The target is the ferredoxin subunit of a toluene 1,2-dioxygenase system from Granulosicoccus. The site spans loops, strands and a short helical stretch, mixing nonpolar side chains with charged groups and exposed backbone.

Target sequence: MTTTINDINQAGNHRLVALDELKPGVPYRVLHEGTGILLCLVEGTVHAVHDTCTHEDISLSLGVLCEHRLRCPLHGSQFDIRTGKVLDEPAEADLPVFDVSIVDGWVCI

Starting minibinder, 88 residues: PLSPKEIKEKYGIDVQPIEDMTDENFEGLKPDGIELRELENEKGKYQASIYFKSKEGLPYLAAFIKKNKEDFEKLKEIMIEIAEEYIQ

Structure prediction before any mutation:
Amino acid sequence: MTTTINDINQAGNHRLVALDELKPGVPYRVLHEGTGILLCLVEGTVHAVHDTCTHEDISLSLGVLCEHRLRCPLHGSQFDIRTGKVLDEPAEADLPVFDVSIVDGWVCI
Amino acid sequence: PLSPKEIKEKYGIDVQPIEDMTDENFEGLKPDGIELRELENEKGKYQASIYFKSKEGLPYLAAFIKKNKEDFEKLKEIMIEIAEEYIQ
């Protein structure tokens, strides 16, 4: 039973990183099933967005996070990490957002 | 030192002033220091970013991405030299 449940519902049950590894205001990149996920701890909440900027194939983990605004390091497009919404050019598309939870001190997807 | 426009044209390095950088984003950064970060991204490309403050105290972010590791290593050295010229 656990195998079937875990195989089907791995989202929300998979540990990405211990919460203690996250620093407020510092983006943390993890890989999950071949996809880069960027974890951002802001004001006590962990937000999760796709790690790749929608303008260029660049990891946002080397960018700048100010409050809830994440700035791409290459051309400076900003995104609201709560919603993934693109805030300025040159990017024109929103970042995918992921649902994560905190379970027993772990950030889970 | 070359302007951000000249650097982009000559090397393909993006240099942008970042007024909203915080000390938390530059943990360990000294006022005259350079913080280099690099990784191989999920598309197999190599990227690097340098956070630095110019001698006037203005925070900058310089960044580039390359597919070829040898080109990446060469351009990384150039980017470091550019940042050093800005901070003197």

All structures and binding outcomes here come from computation, and none is measured. Each round modifies the parent sequence, meaning the best design so far, and substitutions carry forward only when the variant is predicted to beat it. Target residues are marked as such; all others belong to the binder.

## Round 1: I18A+K43R+A63N

I18 rests against target V64 and R71, K43 against target D57, and A63 against target P73 and L74. The predicted consequence is greatly weakened binding. R43 gains a salt bridge to target D57, but A18 loses contact and N63 trades its packing for a hydrogen bond to the target P73 backbone. Lost nonpolar contact probably outweighs the polar gains.

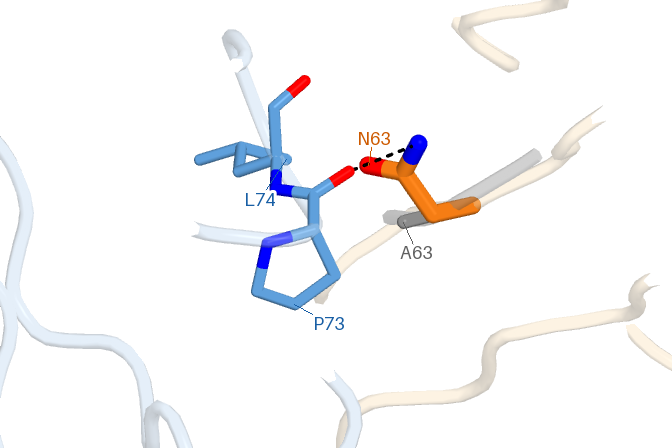
A63N beside target P73 and L74, with the old side chain gray, the new one orange and target residues blue. Dashes in these pictures mark polar contacts in a single prediction; the text counts only contacts that most of the models share.

## Round 2: A48W+L61A

A48 in strand 3 grazes target L62, while L61 in strand 4 lies against target P73. If the binder takes on this pair, engagement will likely be severely impaired. W48 adds no real contact despite its bulk, and A61 no longer reaches the proline, suggesting that useful packing goes unreplaced.

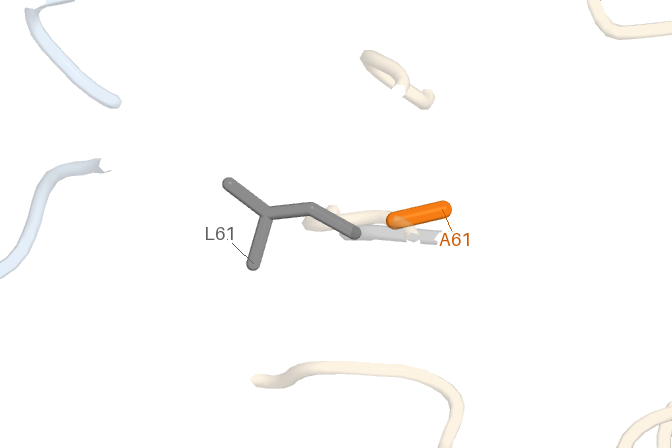
L61A, with the old binder laid onto the new pose.

## Round 3: L39H

L39 in strand 2 sits against target S59 and L62. Relative to the parent sequence, predicted binding deteriorates sharply. The binder can no longer be placed reliably, perhaps because a polar ring is a poor substitute for leucine beside target L62.

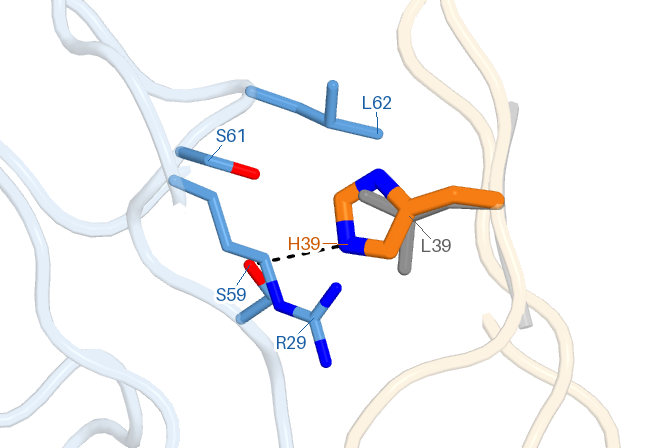
L39H with target R29, S59, S61 and L62.

## Round 4: Q16D+D20S+S49T

Q16 hydrogen-bonds to the target P73 backbone, D20 forms salt bridges with target R69 and R71, and S49 brushes target L62 and P73. The computed result is weaker binding. T49 now packs against target L62, but D16 and S20 lose their partners. Shortening one side chain and neutralizing the other plausibly costs more than threonine adds.

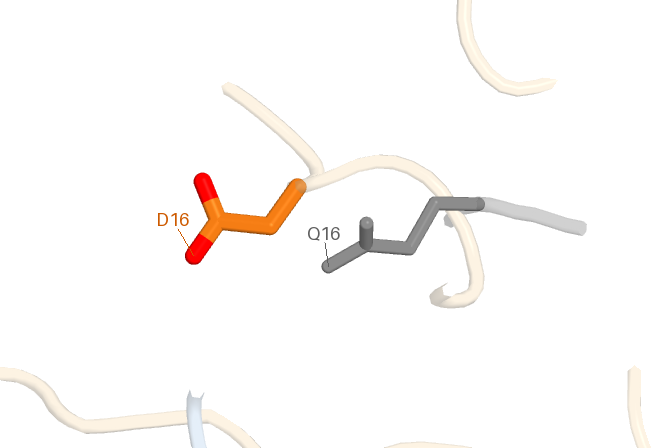
Q16D, with the old binder superposed on the new pose.

## Round 5: N25D+E38A

N25 in helix 2 hydrogen-bonds to the target L65 backbone, and E38 in strand 2 skims target L62. With these substitutions, engagement will likely be impaired. Neither new residue holds a contact, and the binder shifts. Aspartate lacks asparagine's hydrogen-bond donor, which may matter, though E38A could equally be responsible.

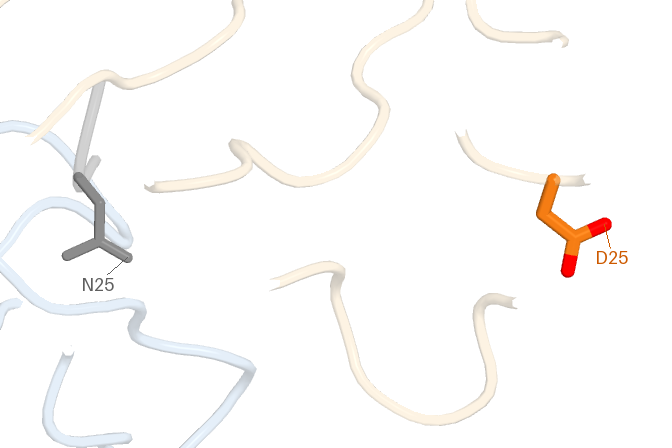
N25D, with the old binder overlaid on the new pose.

## Round 6: D14S+N41D

D14 touches target L74 and hydrogen-bonds to target H75, while N41 bonds to the target D57 backbone. Against the parent sequence, modelled binding deteriorates. The pose moves, S14 disengages and D41 only grazes target R29. A new carboxylate near the acidic target D57 is one possible cause.

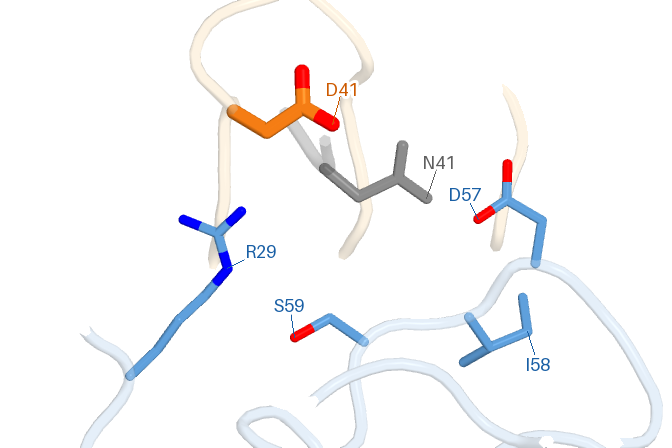
N41D with target R29, D57, I58 and S59.

## Round 7: N41W+E42T+Q47L

N41 bonds to the target D57 backbone, and E42 to target T52 and the target G36 backbone. Q47 in strand 3 lies across target I58, S59 and L62, hydrogen-bonding to that serine's backbone. The expected consequence is much weaker binding. No dependable pose emerges, so tryptophan's bulk and the loss of polar groups remain only suspects.

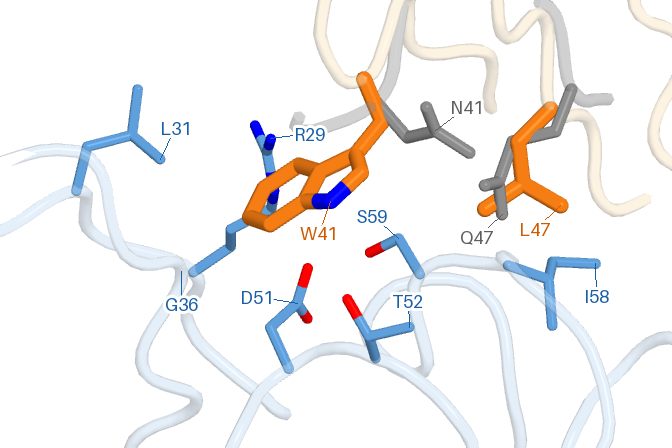
N41W+Q47L laid onto the earlier pose, with target residues including R29, T52, I58 and S59.

## Round 8: R37L+E38F

In strand 2, R37 leans on target L62, which E38 hardly reaches. If the binder adopts both substitutions, engagement will likely suffer. L37 keeps that contact and F38 finds none, while the binder shifts and L39 leaves target S59 and L62. Extra hydrophobicity here seems to buy no useful packing.

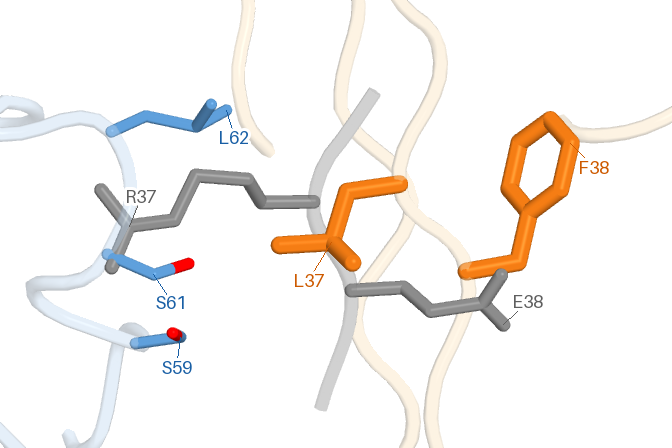
R37L+E38F near target S59, S61 and L62, with the old binder laid onto the new pose.

## Round 9: I18E+R37Q+Q47R

I18 contacts target V64 and R71, R37 meets target L62, and Q47 covers target I58, S59 and L62. Predicted binding falls far below that of the parent sequence. There is no trustworthy pose to inspect, but placing new charges against largely nonpolar patches could be costly.

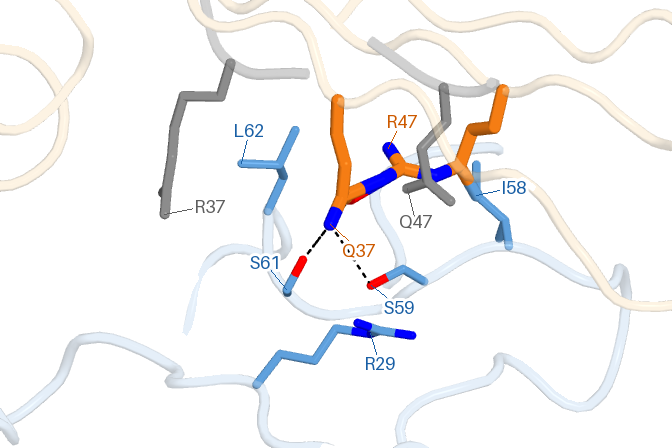
Q47R+R37Q with target R29, I58, S59, S61 and L62.

## Round 10: I18Q+K45Y

Loop residue I18 touches target V64 and R71, and K45 in strand 3 pairs with target D57. The computed outcome is essentially preserved binding, so the parent sequence stays. Q18 still reaches target V64, while Y45 has no lasting contact. The K45 salt bridge therefore looks dispensable.

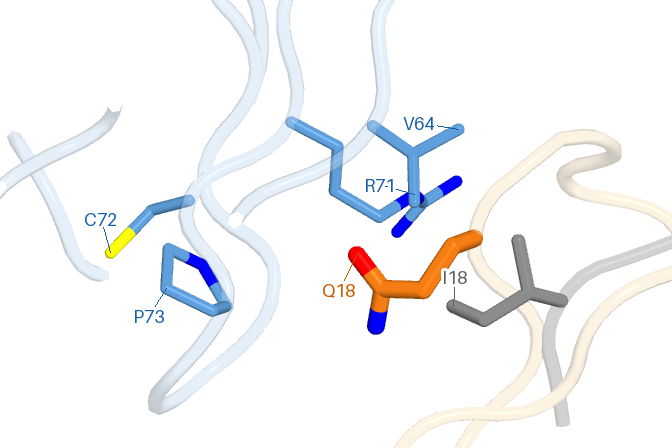
I18Q with target V64, R71, C72 and P73.

## Round 11: E38V

E38 makes only glancing contact with target L62. With valine here, engagement will likely be badly impaired. V38 has no stable partner, the pose shifts, and both Q16's backbone bond and part of Q47's packing disappear. Position 38's own contacts do not explain so large a loss, so the effect may be indirect.

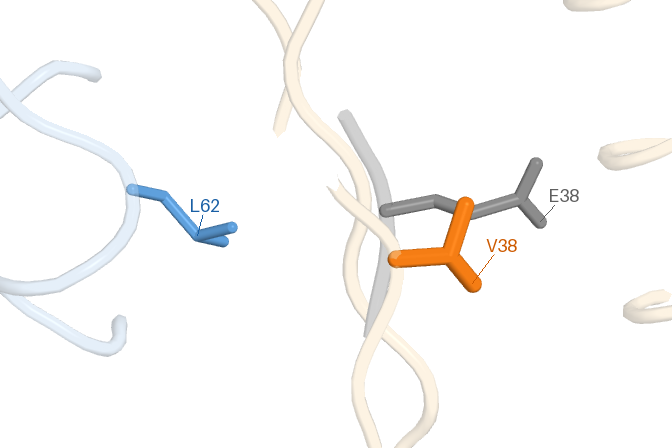
E38V with target L62.

## Round 12: I18M+N41L

I18 sits on target V64 and R71, and N41 bonds to the target D57 backbone. Relative to the parent sequence, predicted binding is about unchanged, and neither substitution is kept. M18 retains its partners and L41 settles against target I58 and S59, possibly offsetting the hydrogen bonds lost at positions 41 and 42.

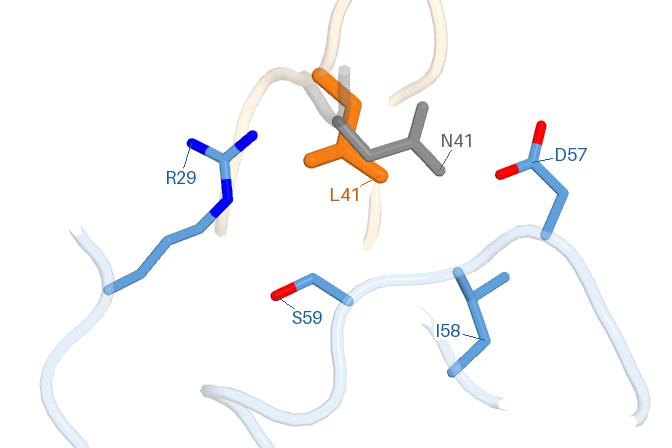
N41L with target R29, D57, I58 and S59.

## Round 13: E42Q+Q47L

E42 hydrogen-bonds to target G36 and T52, while Q47 spans target I58, S59 and L62. The modelled consequence is greatly weakened binding, again without a reliable pose. As in round 7, Q47L accompanies loss of the charge at position 42, so the two effects cannot be separated.

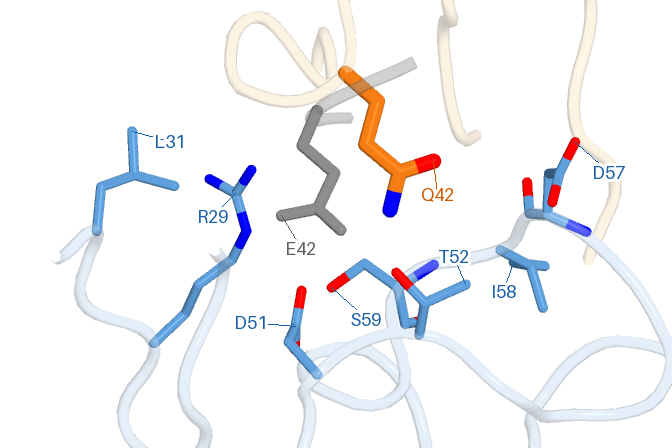
E42Q laid onto the earlier pose, with target residues including R29, D51, T52 and D57.

## Round 14: D14S+T22K

D14 in strand 1 engages target L74 and H75, whereas loop residue T22 has no steady partner. If the binder takes on this pair, engagement will likely be enhanced, and the variant becomes the parent sequence. S14 packs against target L74 and bonds to its backbone, while K22 forms a salt bridge with target E67. Lysine's reach and charge and serine's compact hydroxyl may both help. D14S also appears in round 6, so its companion substitution evidently matters.

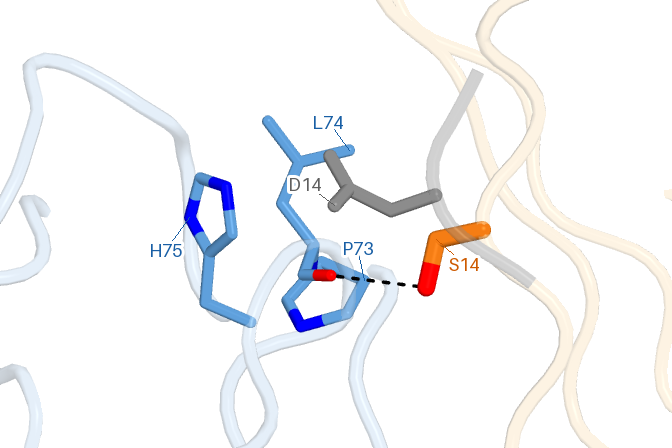
D14S with target P73, L74 and H75.

## Round 15: R37F+L39Y

In the new parent sequence, R37 bonds to the target S61 backbone and touches target L62, and L39 contacts target S59 and L62. Predicted binding deteriorates steeply. F37 keeps the packing but cannot make the hydrogen bond, while Y39 bonds to target S59 and S61 but leaves target L62. Rigid rings may fit here less well than flexible chains.

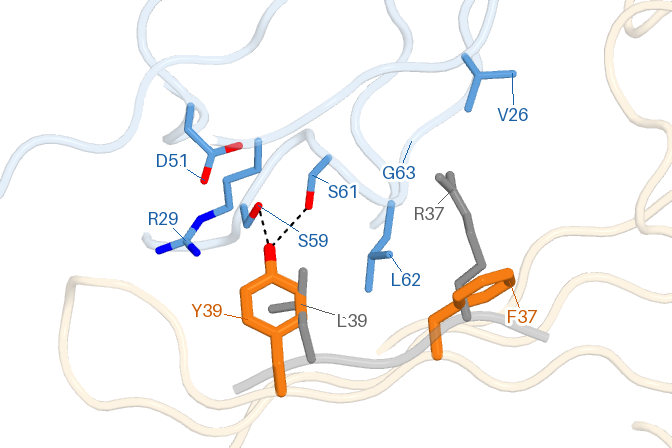
L39Y+R37F with target residues including R29, S59, S61 and L62.

## Round 16: Q47M

Q47 now lies against target I58 and S59, bonding to the latter's backbone. The predicted consequence is strengthened binding, and Q47M is carried forward. M47 gives up the hydrogen bond but covers target L62 as well, while salt bridges form from E42 to target R29 and from K45 to target D57. A flexible, unbranched nonpolar chain probably suits this patch, and branched leucine need not fit the same way.

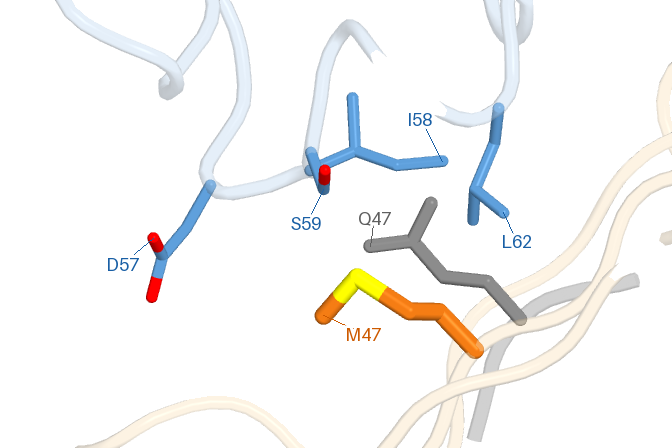
Q47M with target D57, I58, S59 and L62.

## Round 17: N25E+Y51T+K66G

At this stage N25 only brushes target L65 and C66, and neither Y51 nor K66 holds a contact. With all three substitutions, engagement will likely be enhanced, so they join the parent sequence. E25 packs against target C66 and bonds to the target E67 backbone, despite that residue's like charge. T51 grazes target V64, and G66 makes no steady contact. Glutamate's longer reach is a plausible explanation, but no substitution is tested alone.

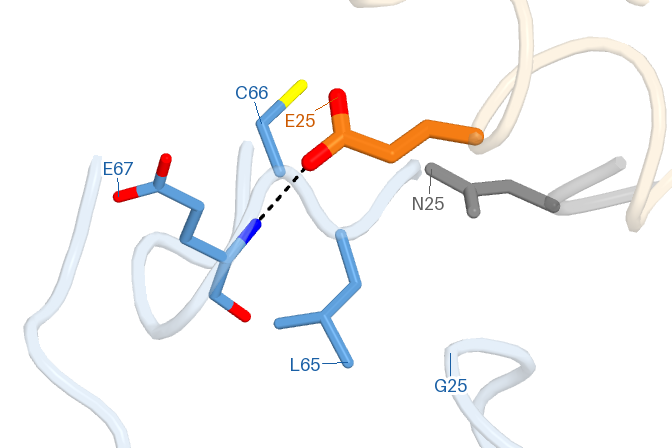
N25E with target G25, L65, C66 and E67.

## Round 18: A63V

A63 in strand 4 rests on target P73. Relative to the parent sequence, computed binding deteriorates greatly. V63 touches both target P73 and L74, but S14 loses its hold on target L74 and Q16 its bond to target R71. The larger side chain may crowd the target loop away from strand 1.

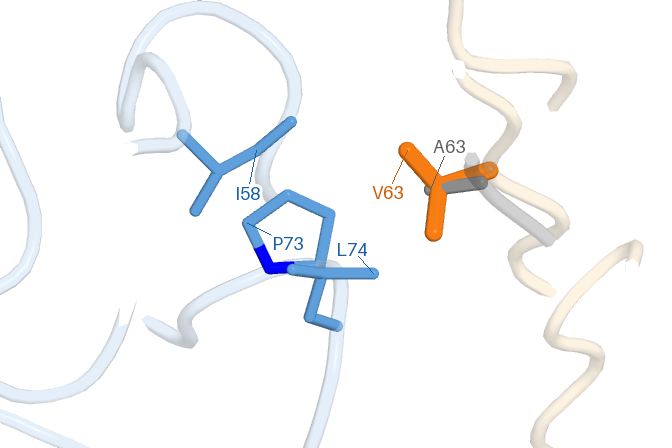
A63V with target I58, P73 and L74.

## What this target wants

The best design is that of round 17, carrying D14S+T22K+N25E+Q47M+Y51T+K66G. It is predicted to bind far better than the start, with a confidently modelled interface.

Final sequence: PLSPKEIKEKYGISVQPIEDMKDEEFEGLKPDGIELRELENEKGKYMASITFKSKEGLPYLAAFIGKNKEDFEKLKEIMIEIAEEYIQ

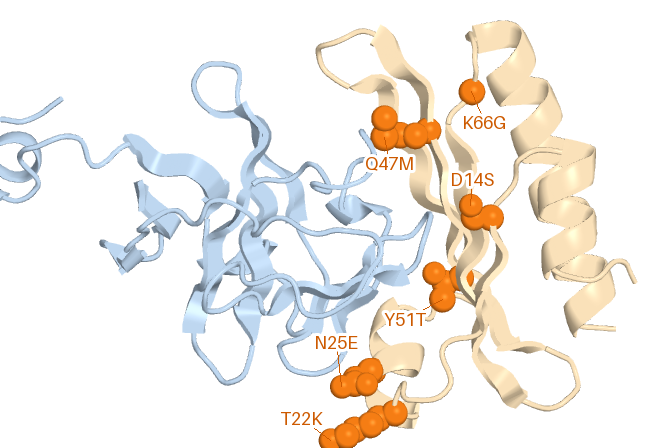
The final complex, with the target pale blue, the binder pale orange and side chains that differ from the start as orange spheres.

The predictions favor closely fitted nonpolar packing. Methionine at 47 covers target I58, S59 and L62, and is the only gain traced to a single substitution. L61 and a small A63 meet target P73, while I18 and M21 cover target V64. Position 18 appears to tolerate methionine or glutamine too.

Around that packing, the models favor polar side chains that reach target backbone: S14 and Q16 along target C72 to L74, R37 along target S61 to G63, and E25 at target E67. Complementary charges complete the interface, with D20 facing target R69 and R71, K22 facing target E67, E42 facing target R29, and K43 and the apparently optional K45 facing target D57.

The clearest things to avoid are L39H, E38V and A63V, each strongly disfavored alone. Combined substitutions also argue, less directly, against trimming L61, putting aromatic rings at positions 37 to 39, introducing charge at 18 or 47, and removing the acids at 20 or 42. An added contact is no guarantee of better predicted binding, so check what each substitution displaces elsewhere.